The target was Small secreted protein from leotiomyceta, possibly a single domain of it.

Target sequence: MQLSALLSTIALVASTAAAAPAGQVSMMAAGQEWTIEQLQRKCDNKDSVCDWTFSVNTHEPNVKPTACKLTVKGAGSTVASRSNGGPVNCGPYTVTSGWSGHFGDGQGFTVLSVVDNKKHLIVWPGYTDKQVEGGEVVTPDQSYTPTSLKL

Starting minibinder sequence: NDLLAIEIHQIAAMVAIDLVNRVPLKEAKKEFRKTLKKKGLEKYFDNYKDVFDEMFEKYKKRYQ

Structure prediction before any mutation:
């Protein structure tokens, strides 16, 4: 339903693709989207611990994707799948996560923050509970244009 | 420090995605400030309000 409503604005997506006049920003920025590869969340049966695993592919020459793991634990009466996680380091990155249930039952989602600590670049990958709850890898891999982390 | 910036960016992202397609940017930005205040970070609002605007616009385009 939500995706259908968003897809019904496909003509507006063409307009927002014109917003990817991010080509005006830099072809380098547009050509260096980060892909979050093979993302999955695996929780134990009691939902006391969830592990987020993925790789960060910046598509830069001579840079291998970086494998990351973020372990999120439940707190008090809040189960792990509805809890926030991080910060943790993975290679050159700092990763955090936050869960939101503001959209109501069955519409929870998580926003990750992935920060390149040397370049001060950040992306905010978002995944719905429905995308991750089965423990399967989210396909297709999702890509995001990084922005500057403001210090 | 970097950890503080990362925390504030995460707060901004969470508020923006919660409110995108629900309220105008102006109202969402008030909630960002309020959330910073609850965490003792309100003094950083003026420095990060443009970050919030950028996140809100990115989410609006991605989820419209």
């Amino acid at each position: 339903m939500q995706l259908s409503a968003l897809l019904s604005t496909i003509a507006l997506v063409a307009s927002t693709a014109a917003a990817a006049p991010a080509g005006q920003v830099s072809m380098m920025a547009a050509g260096q989207e980060w892909t979050i590869e093979q993302l999955q969340r695996k929780c134990d049966n009691k939902d006391s611990v969830c592990d987020w695993t993925f790789s960060v592919n910046t598509h830069e020459p001579n840079v291998k994707p970086t494998a990351c793991k973020l372990t999120v634990k439940g707190a008090g009466s809040t189960v792990a799948s509805r809890s926030n996680g991080g910060p943790v380091n993975c290679g050159p990155y700092t990763v955090t996560s936050g869960w939101s249930g503001h959209f109501g039952d069955g519409q929870g989602f998580t926003v990750l923050s992935v920060v390149d600590n040397k370049k001060h670049l950040i992306v905010w990958p978002g995944y719905t509970d429905k995308q991750v709850e089965g423990g399967e890898v989210v396909t297709p891999d999702q890509s995001y244009t990084p922005t500057s982390l403001k210090l | 420090n970097d950890l503080l910036a990362i925390e504030i960016h995460q707060i901004a992202a969470m508020v923006a995605i919660d409110l995108v397609n629900r309220v105008p940017l102006k109202e969402a930005k008030k909630e960002f400030r309020k959330t910073l205040k609850k965490k003792g970070l309100e003094k950083y609002f003026d420095n990060y309000k443009d970050v919030f605007d950028e996140m809100f616009e990115k989410y609006k385009k991605r989820y419209q």

All structures and outcomes described here were computed, and none was measured experimentally.

The first variant, p.Arg22Pro, scored below the starting design, which remained the reference. In the loop after binder helix 1, Arg22 had rested against target Phe103, whereas proline made no lasting contact. A new hydrogen bond from the backbone of binder Asp18 to target His102 apparently did not compensate.

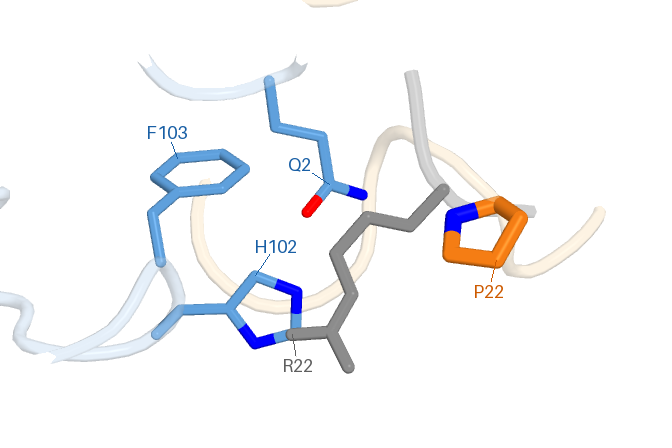
Binder edit p.Arg22Pro near target His102 and Phe103, with the old side chain in gray, the new one in orange and target residues in blue. In every panel, a dashed line is a polar contact in that particular model; the text counts only contacts that most of the models share.

In helix 1, p.Ala5Val was predicted to destabilize the complex strongly. Alanine had touched target Leu149 and Leu151, but valine kept only Leu149. Binder Ile6 also lost target Leu149, and binder Gln10 lost its hydrogen bond to target Thr96, suggesting that the branched side chain disturbed how the helix sat.

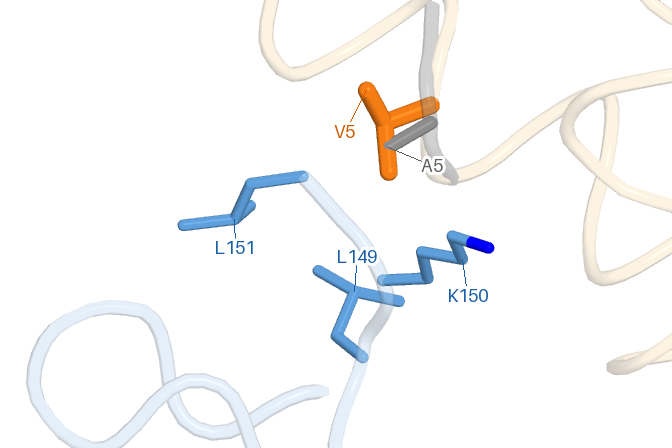
Binder edit p.Ala5Val beside target Leu149, Lys150 and Leu151.

The helix 3 edit p.Arg62Leu scored far below the reference. Arginine had donated a hydrogen bond to the backbone of target Ser143 and lain against Tyr144. Leucine, which is shorter and has no side-chain donor, found no steady partner.

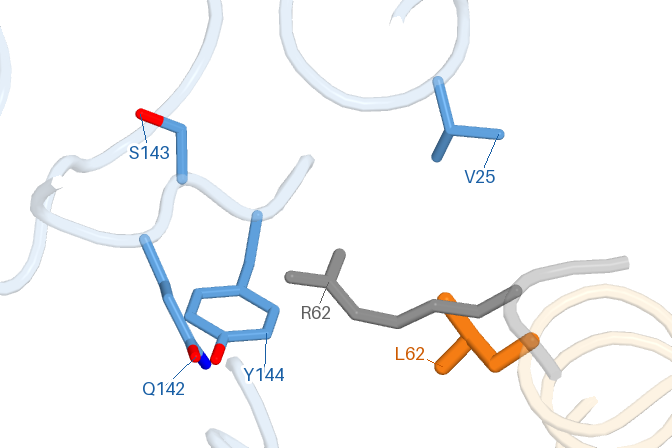
Binder edit p.Arg62Leu with target Gln142, Ser143 and Tyr144.

Also in helix 3, p.Met55Gln was predicted to be neutral and was not kept. Both side chains leaned on target Trp124, so a flexible polar residue of similar length seemed able to stand in for methionine.

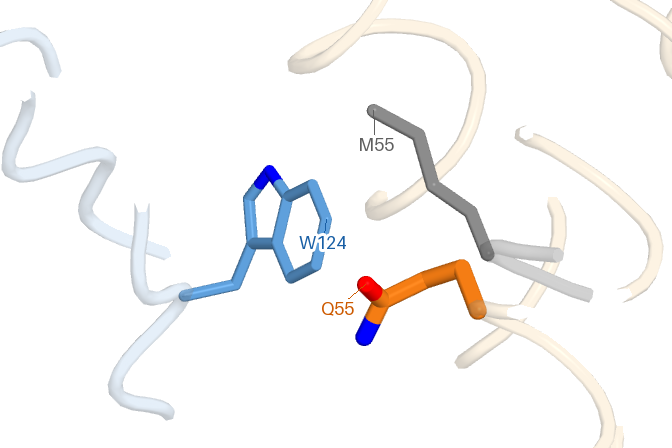
Binder edit p.Met55Gln next to target Trp124.

The variant p.Arg62Met was predicted to be deleterious. Methionine preserved neither the hydrogen bond to target Ser143 nor the contact with Tyr144, and the bond between binder Gln10 and target Thr96 also disappeared. A long side chain without arginine's polar tip appeared insufficient.

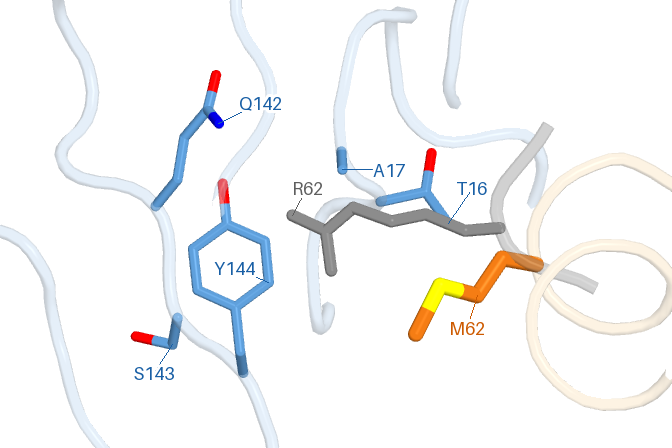
Binder edit p.Arg62Met near target Gln142, Ser143 and Tyr144.

With p.His9Asn in helix 1, the design scored far below the reference. Asparagine still touched target Ile122, Trp124 and Leu149, but lost histidine's packing against Lys150 and its hydrogen bond to that residue's backbone. Binder Asn47 also lost its backbone bond to target Lys150, and binder Ile6 parted from target Leu149. Asparagine was probably too short to secure the target's C-terminal segment.

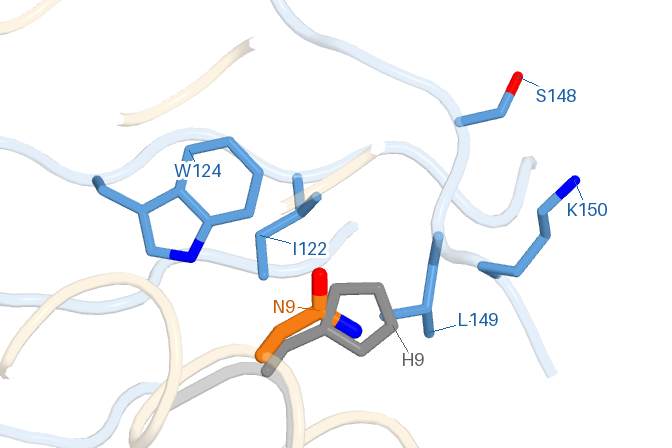
Binder edit p.His9Asn among target Ile122, Trp124, Leu149 and Lys150.

The edit p.Ala5Gly was predicted to be strongly deleterious. Where the alanine methyl group had fitted against target Leu149 and Leu151, glycine only grazed Leu149 and Lys150. Lost nonpolar packing and glycine's low helix propensity may both have contributed.

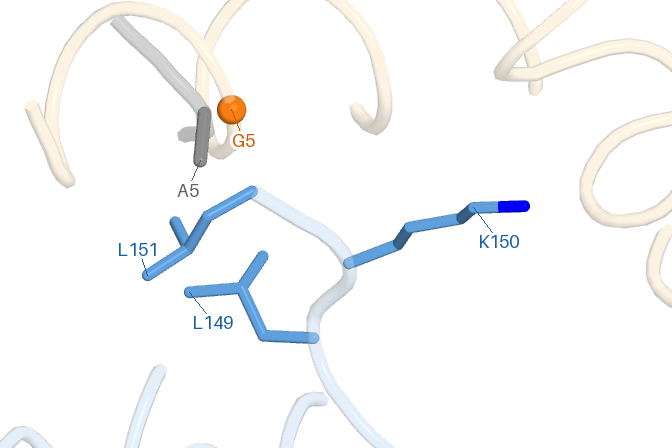
Binder edit p.Ala5Gly with target Leu149, Lys150 and Leu151.

Near the binder's C terminus, the loop edit p.Tyr63Phe was predicted to destabilize the complex. Tyrosine had contacted target Leu6, while phenylalanine held no consistent contact, and binder Gln10 lost its hydrogen bond to target Ser113. The removed hydroxyl had shown no hydrogen bond to the target, so its role remained unclear.

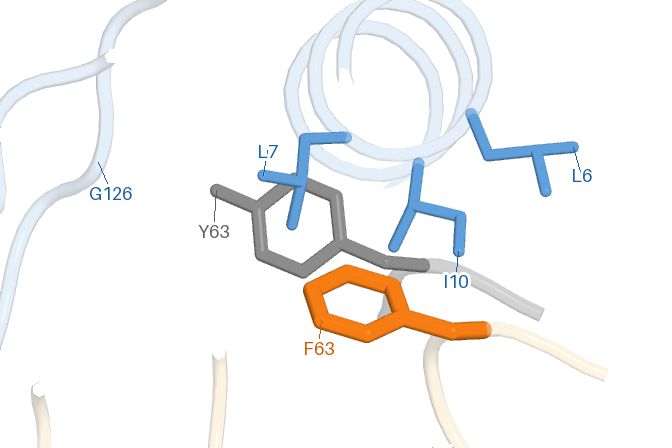
Binder edit p.Tyr63Phe near target Leu6, Leu7 and Ile10.

In helix 1, p.Met14Val scored above the reference and replaced it. Methionine had spread across target Gly98, Trp99, Ser100 and Val111, whereas valine touched only Gly98 and Val111. Binder Gln10, however, gained packing against target Ser97 and a hydrogen bond to the backbone of target Ser113. In this background, the compact side chain may have let the helix settle better on the target's strands.

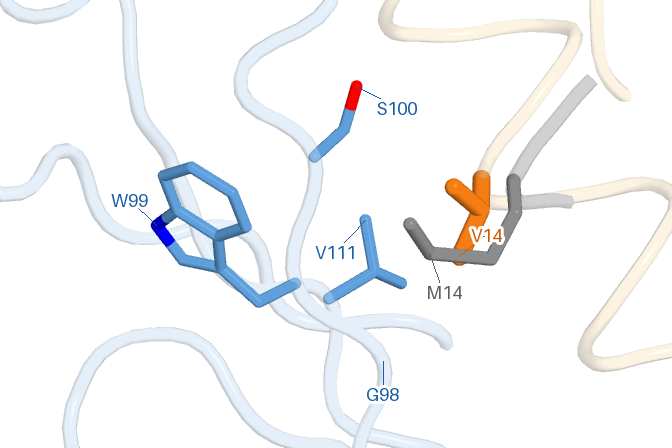
Binder edit p.Met14Val with target Gly98, Trp99, Ser100 and Val111.

At the start of helix 1, p.Asp2Ile was predicted to stabilize the complex, and it joined Val14 in the reference. Aspartate's hydrogen bond to target His120 gave way to packing against Leu149 and Leu151, nonpolar partners that plausibly suited isoleucine. Binder Lys58 and Tyr59 also gained contact with target Trp124, while binder Gln10 gained packing against target Thr96 and lost its bond to the backbone of target Ser113.

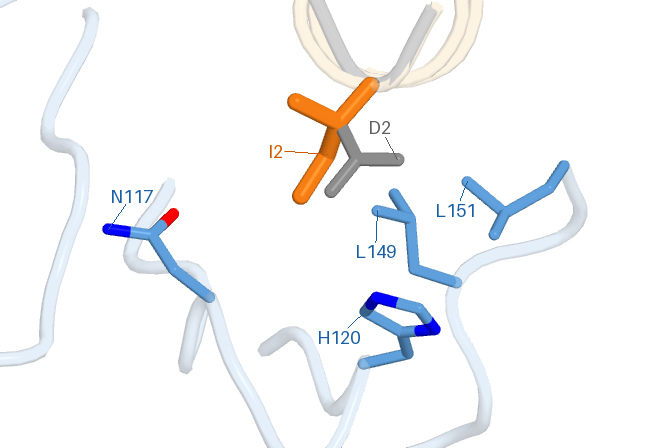
Binder edit p.Asp2Ile among target His120, Leu149 and Leu151.

Repeated on this updated reference, p.Arg62Leu was predicted to be strongly deleterious. The links to target Ser143 and Tyr144 vanished again, and this time the binder shifted on the target. Binder His9, Gln10 and Leu19 lost their packing against target Ile122, Ser97 and Phe103, respectively, suggesting that Arg62 helped position the whole binder.

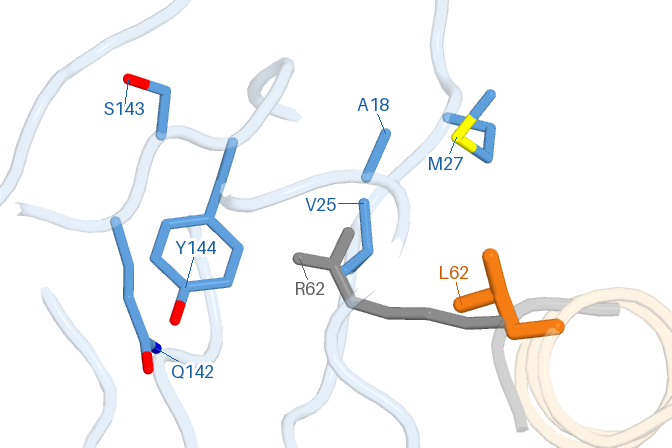
Binder edit p.Arg62Leu with target Val25, Met27, Gln142, Ser143 and Tyr144.

The variant p.Ala5Pro scored below the reference. Proline retained alanine's contacts with target Leu149 and Leu151, but packing was lost between binder Ile2, Gln10 and Tyr59 and target Leu151, Thr96 and Trp124, respectively. Its rigid ring and missing backbone NH may have distorted the start of helix 1.

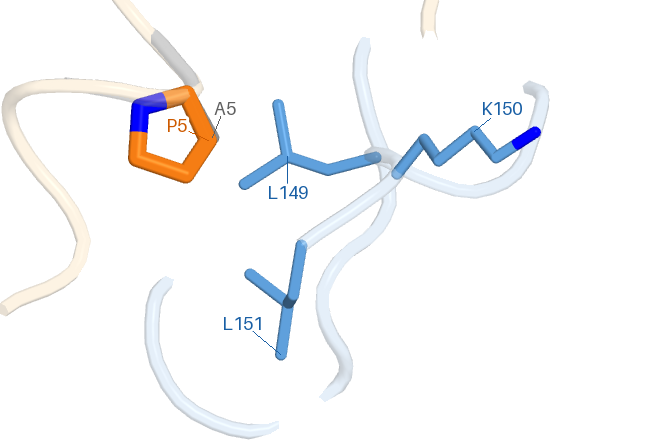
Binder edit p.Ala5Pro beside target Leu149, Lys150 and Leu151.

For p.Arg62Pro, the prediction was a large destabilization of the complex. Proline offered nothing in place of arginine's interactions with target Ser143 and Tyr144, and may also have strained the end of helix 3. Farther away, binder Gln10, Val14 and Asp18 no longer packed against target Ser97, Val111 and Phe103, respectively.

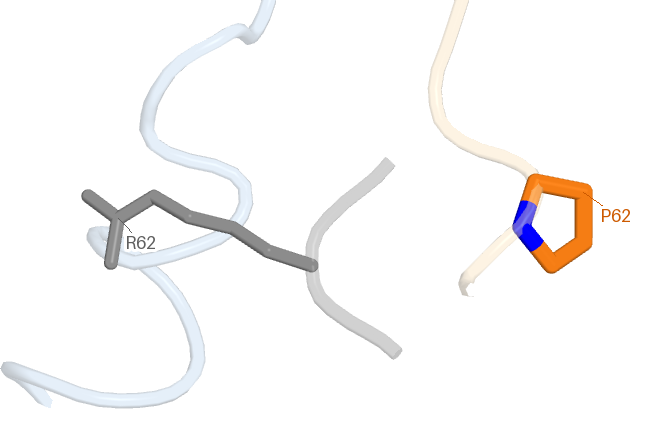
Binder edit p.Arg62Pro, with the old binder overlaid on the new pose and no target residue near enough to be drawn.

The edit p.Ala5Phe scored far below the reference. Phenylalanine touched target Leu151 but gave up Leu149. Binder Ile2 lost target Leu151, and binder Gln10 lost its packing against target Thr96 and Ser97. The ring was probably too bulky for a site where a methyl group had fitted best.

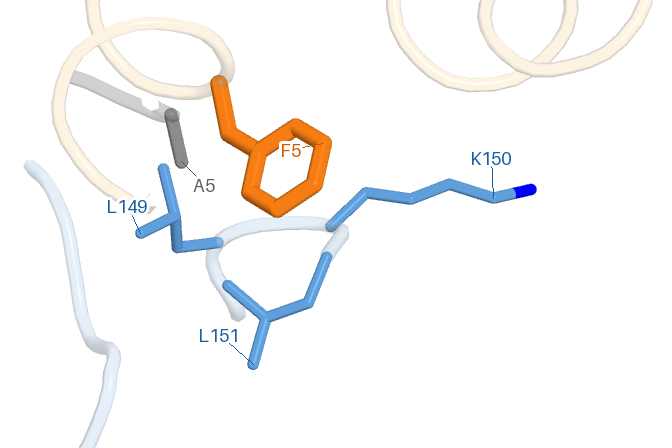
Binder edit p.Ala5Phe with target Leu149, Lys150 and Leu151.

Farther along helix 1, p.Ile17Phe was predicted to be beneficial and was carried into the reference. Phenylalanine kept isoleucine's contacts with target Phe109 and Val111 and extended to Gly126, while binder Val14 gained contact with target Phe109. This largely nonpolar patch apparently had room for a broad aromatic ring.

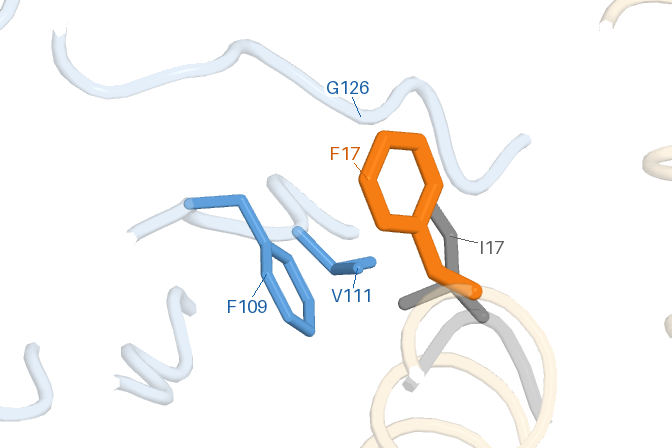
Binder edit p.Ile17Phe near target Phe109, Val111 and Gly126.

The reversion p.Val14Met scored about level with the reference, so valine stayed. Methionine regained target Trp99 and Ser100 but lost Phe109. Binder Gln10 also lost packing against target Thr96, and binder Asp18 lost its hydrogen bond to target Ser100. Valine's earlier advantage may have depended on the surrounding sequence, which now included Ile2 and Phe17, although the contacts did not show why.

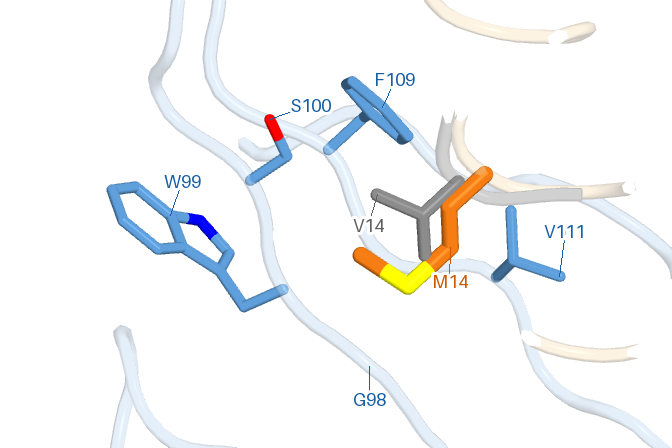
Binder edit p.Val14Met among target Gly98, Trp99, Ser100, Phe109 and Val111.

The helix 1 variant p.Asp18Glu was predicted to be neutral and was not adopted. Like aspartate, glutamate hydrogen-bonded to target Ser100 and touched Phe103 and Phe109. It also reached target His102, packing against it and bonding to its backbone. The cost of ordering a longer side chain may have offset these additions.

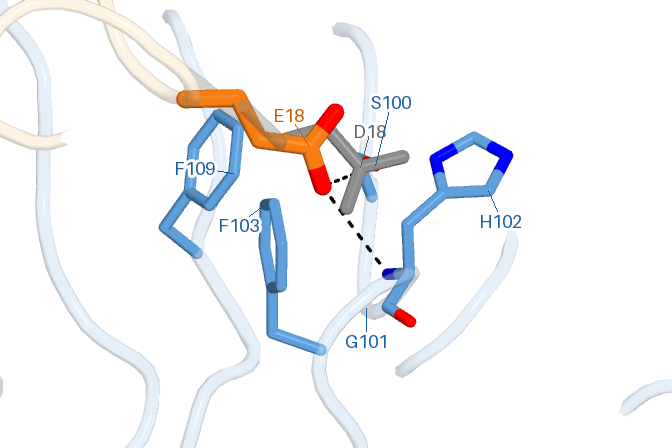
Binder edit p.Asp18Glu with target Ser100, His102, Phe103 and Phe109.

In the middle of helix 1, p.Gln10Asn left the predicted stability of the complex essentially unchanged, and the reference kept glutamine. Asparagine retained hydrogen bonds to target Ser113 and the Val111 backbone, but exchanged the interactions with Thr96 and Ser97 for a bond to the Gly98 backbone. Binder Ile6 picked up contact with target Thr96. Either amide seemed able to pair with the polar groups on these strands.

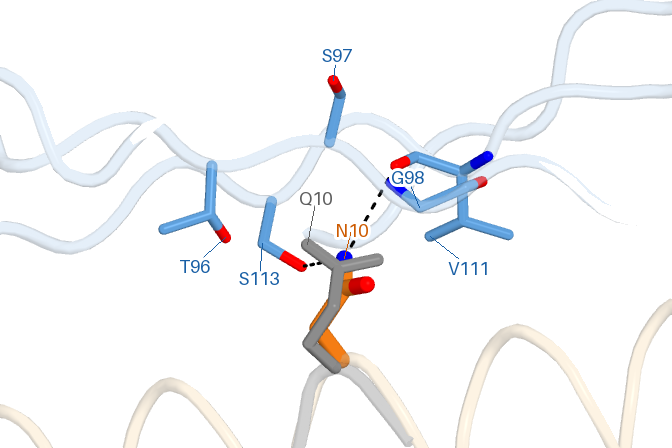
Binder edit p.Gln10Asn beside target Thr96, Ser97, Gly98, Val111 and Ser113.

The variant p.Ile2Phe scored on a par with the reference and was not carried forward. Phenylalanine kept target Leu149 and traded Leu151 for Val115, Asn117 and His120. The two nonpolar side chains apparently found comparable ways to cover this region.

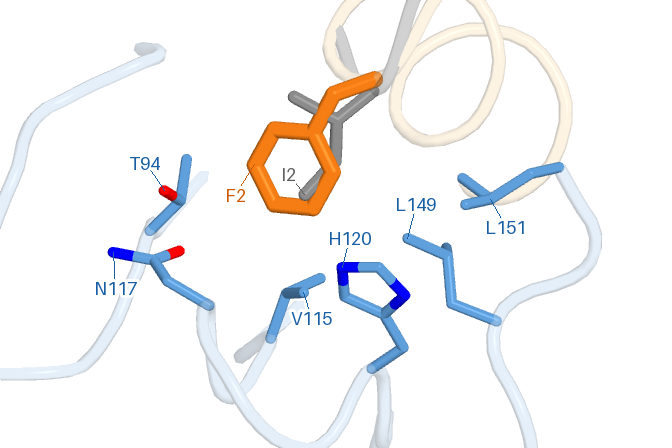
Binder edit p.Ile2Phe among target Val115, Asn117, His120, Leu149 and Leu151.

The best design overall was p.Asp2Ile/p.Met14Val/p.Ile17Phe, which scored far above the starting design and had a confidently predicted interface.

Its sequence: NILLAIEIHQIAAVVAFDLVNRVPLKEAKKEFRKTLKKKGLEKYFDNYKDVFDEMFEKYKKRYQ

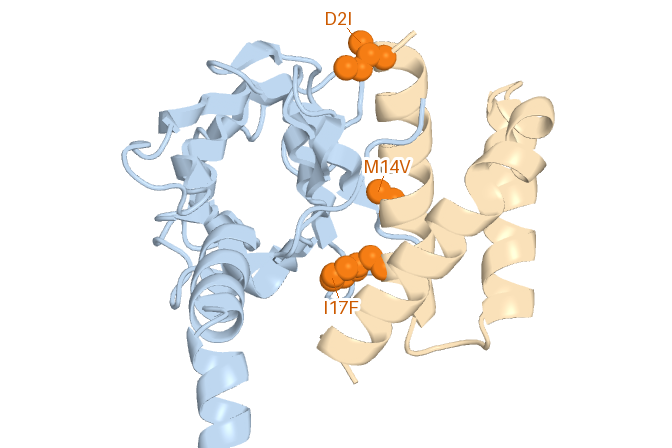
The whole complex of p.Asp2Ile/p.Met14Val/p.Ile17Phe, with the target in pale blue, the binder in pale orange and the edited side chains as orange spheres.

Against this target, the predictions favored a binder that laid helix 1 across the target's strands and C-terminal segment, with helix 3 reaching target Trp124 and the stretch from Gln142 to Tyr144. The most sensitive binder positions tested were Ala5, a small side chain against target Leu149 and Leu151; His9, which bonded to the backbone of target Lys150; and Arg62, a long donor to the backbone of target Ser143. Nonpolar bulk was favored at binder position 2, as isoleucine or phenylalanine, and an aromatic ring at position 17 beside target Phe109 and Val111.

There was more latitude elsewhere in the binder: either amide at 10, either acid at 18, methionine or glutamine at 55, and valine at 14, which methionine matched in the best design's background. The predictions argued against glycine, proline, valine or phenylalanine at 5, asparagine at 9 and nonpolar replacements at 62, as well as proline in place of Arg22 and phenylalanine in place of Tyr63.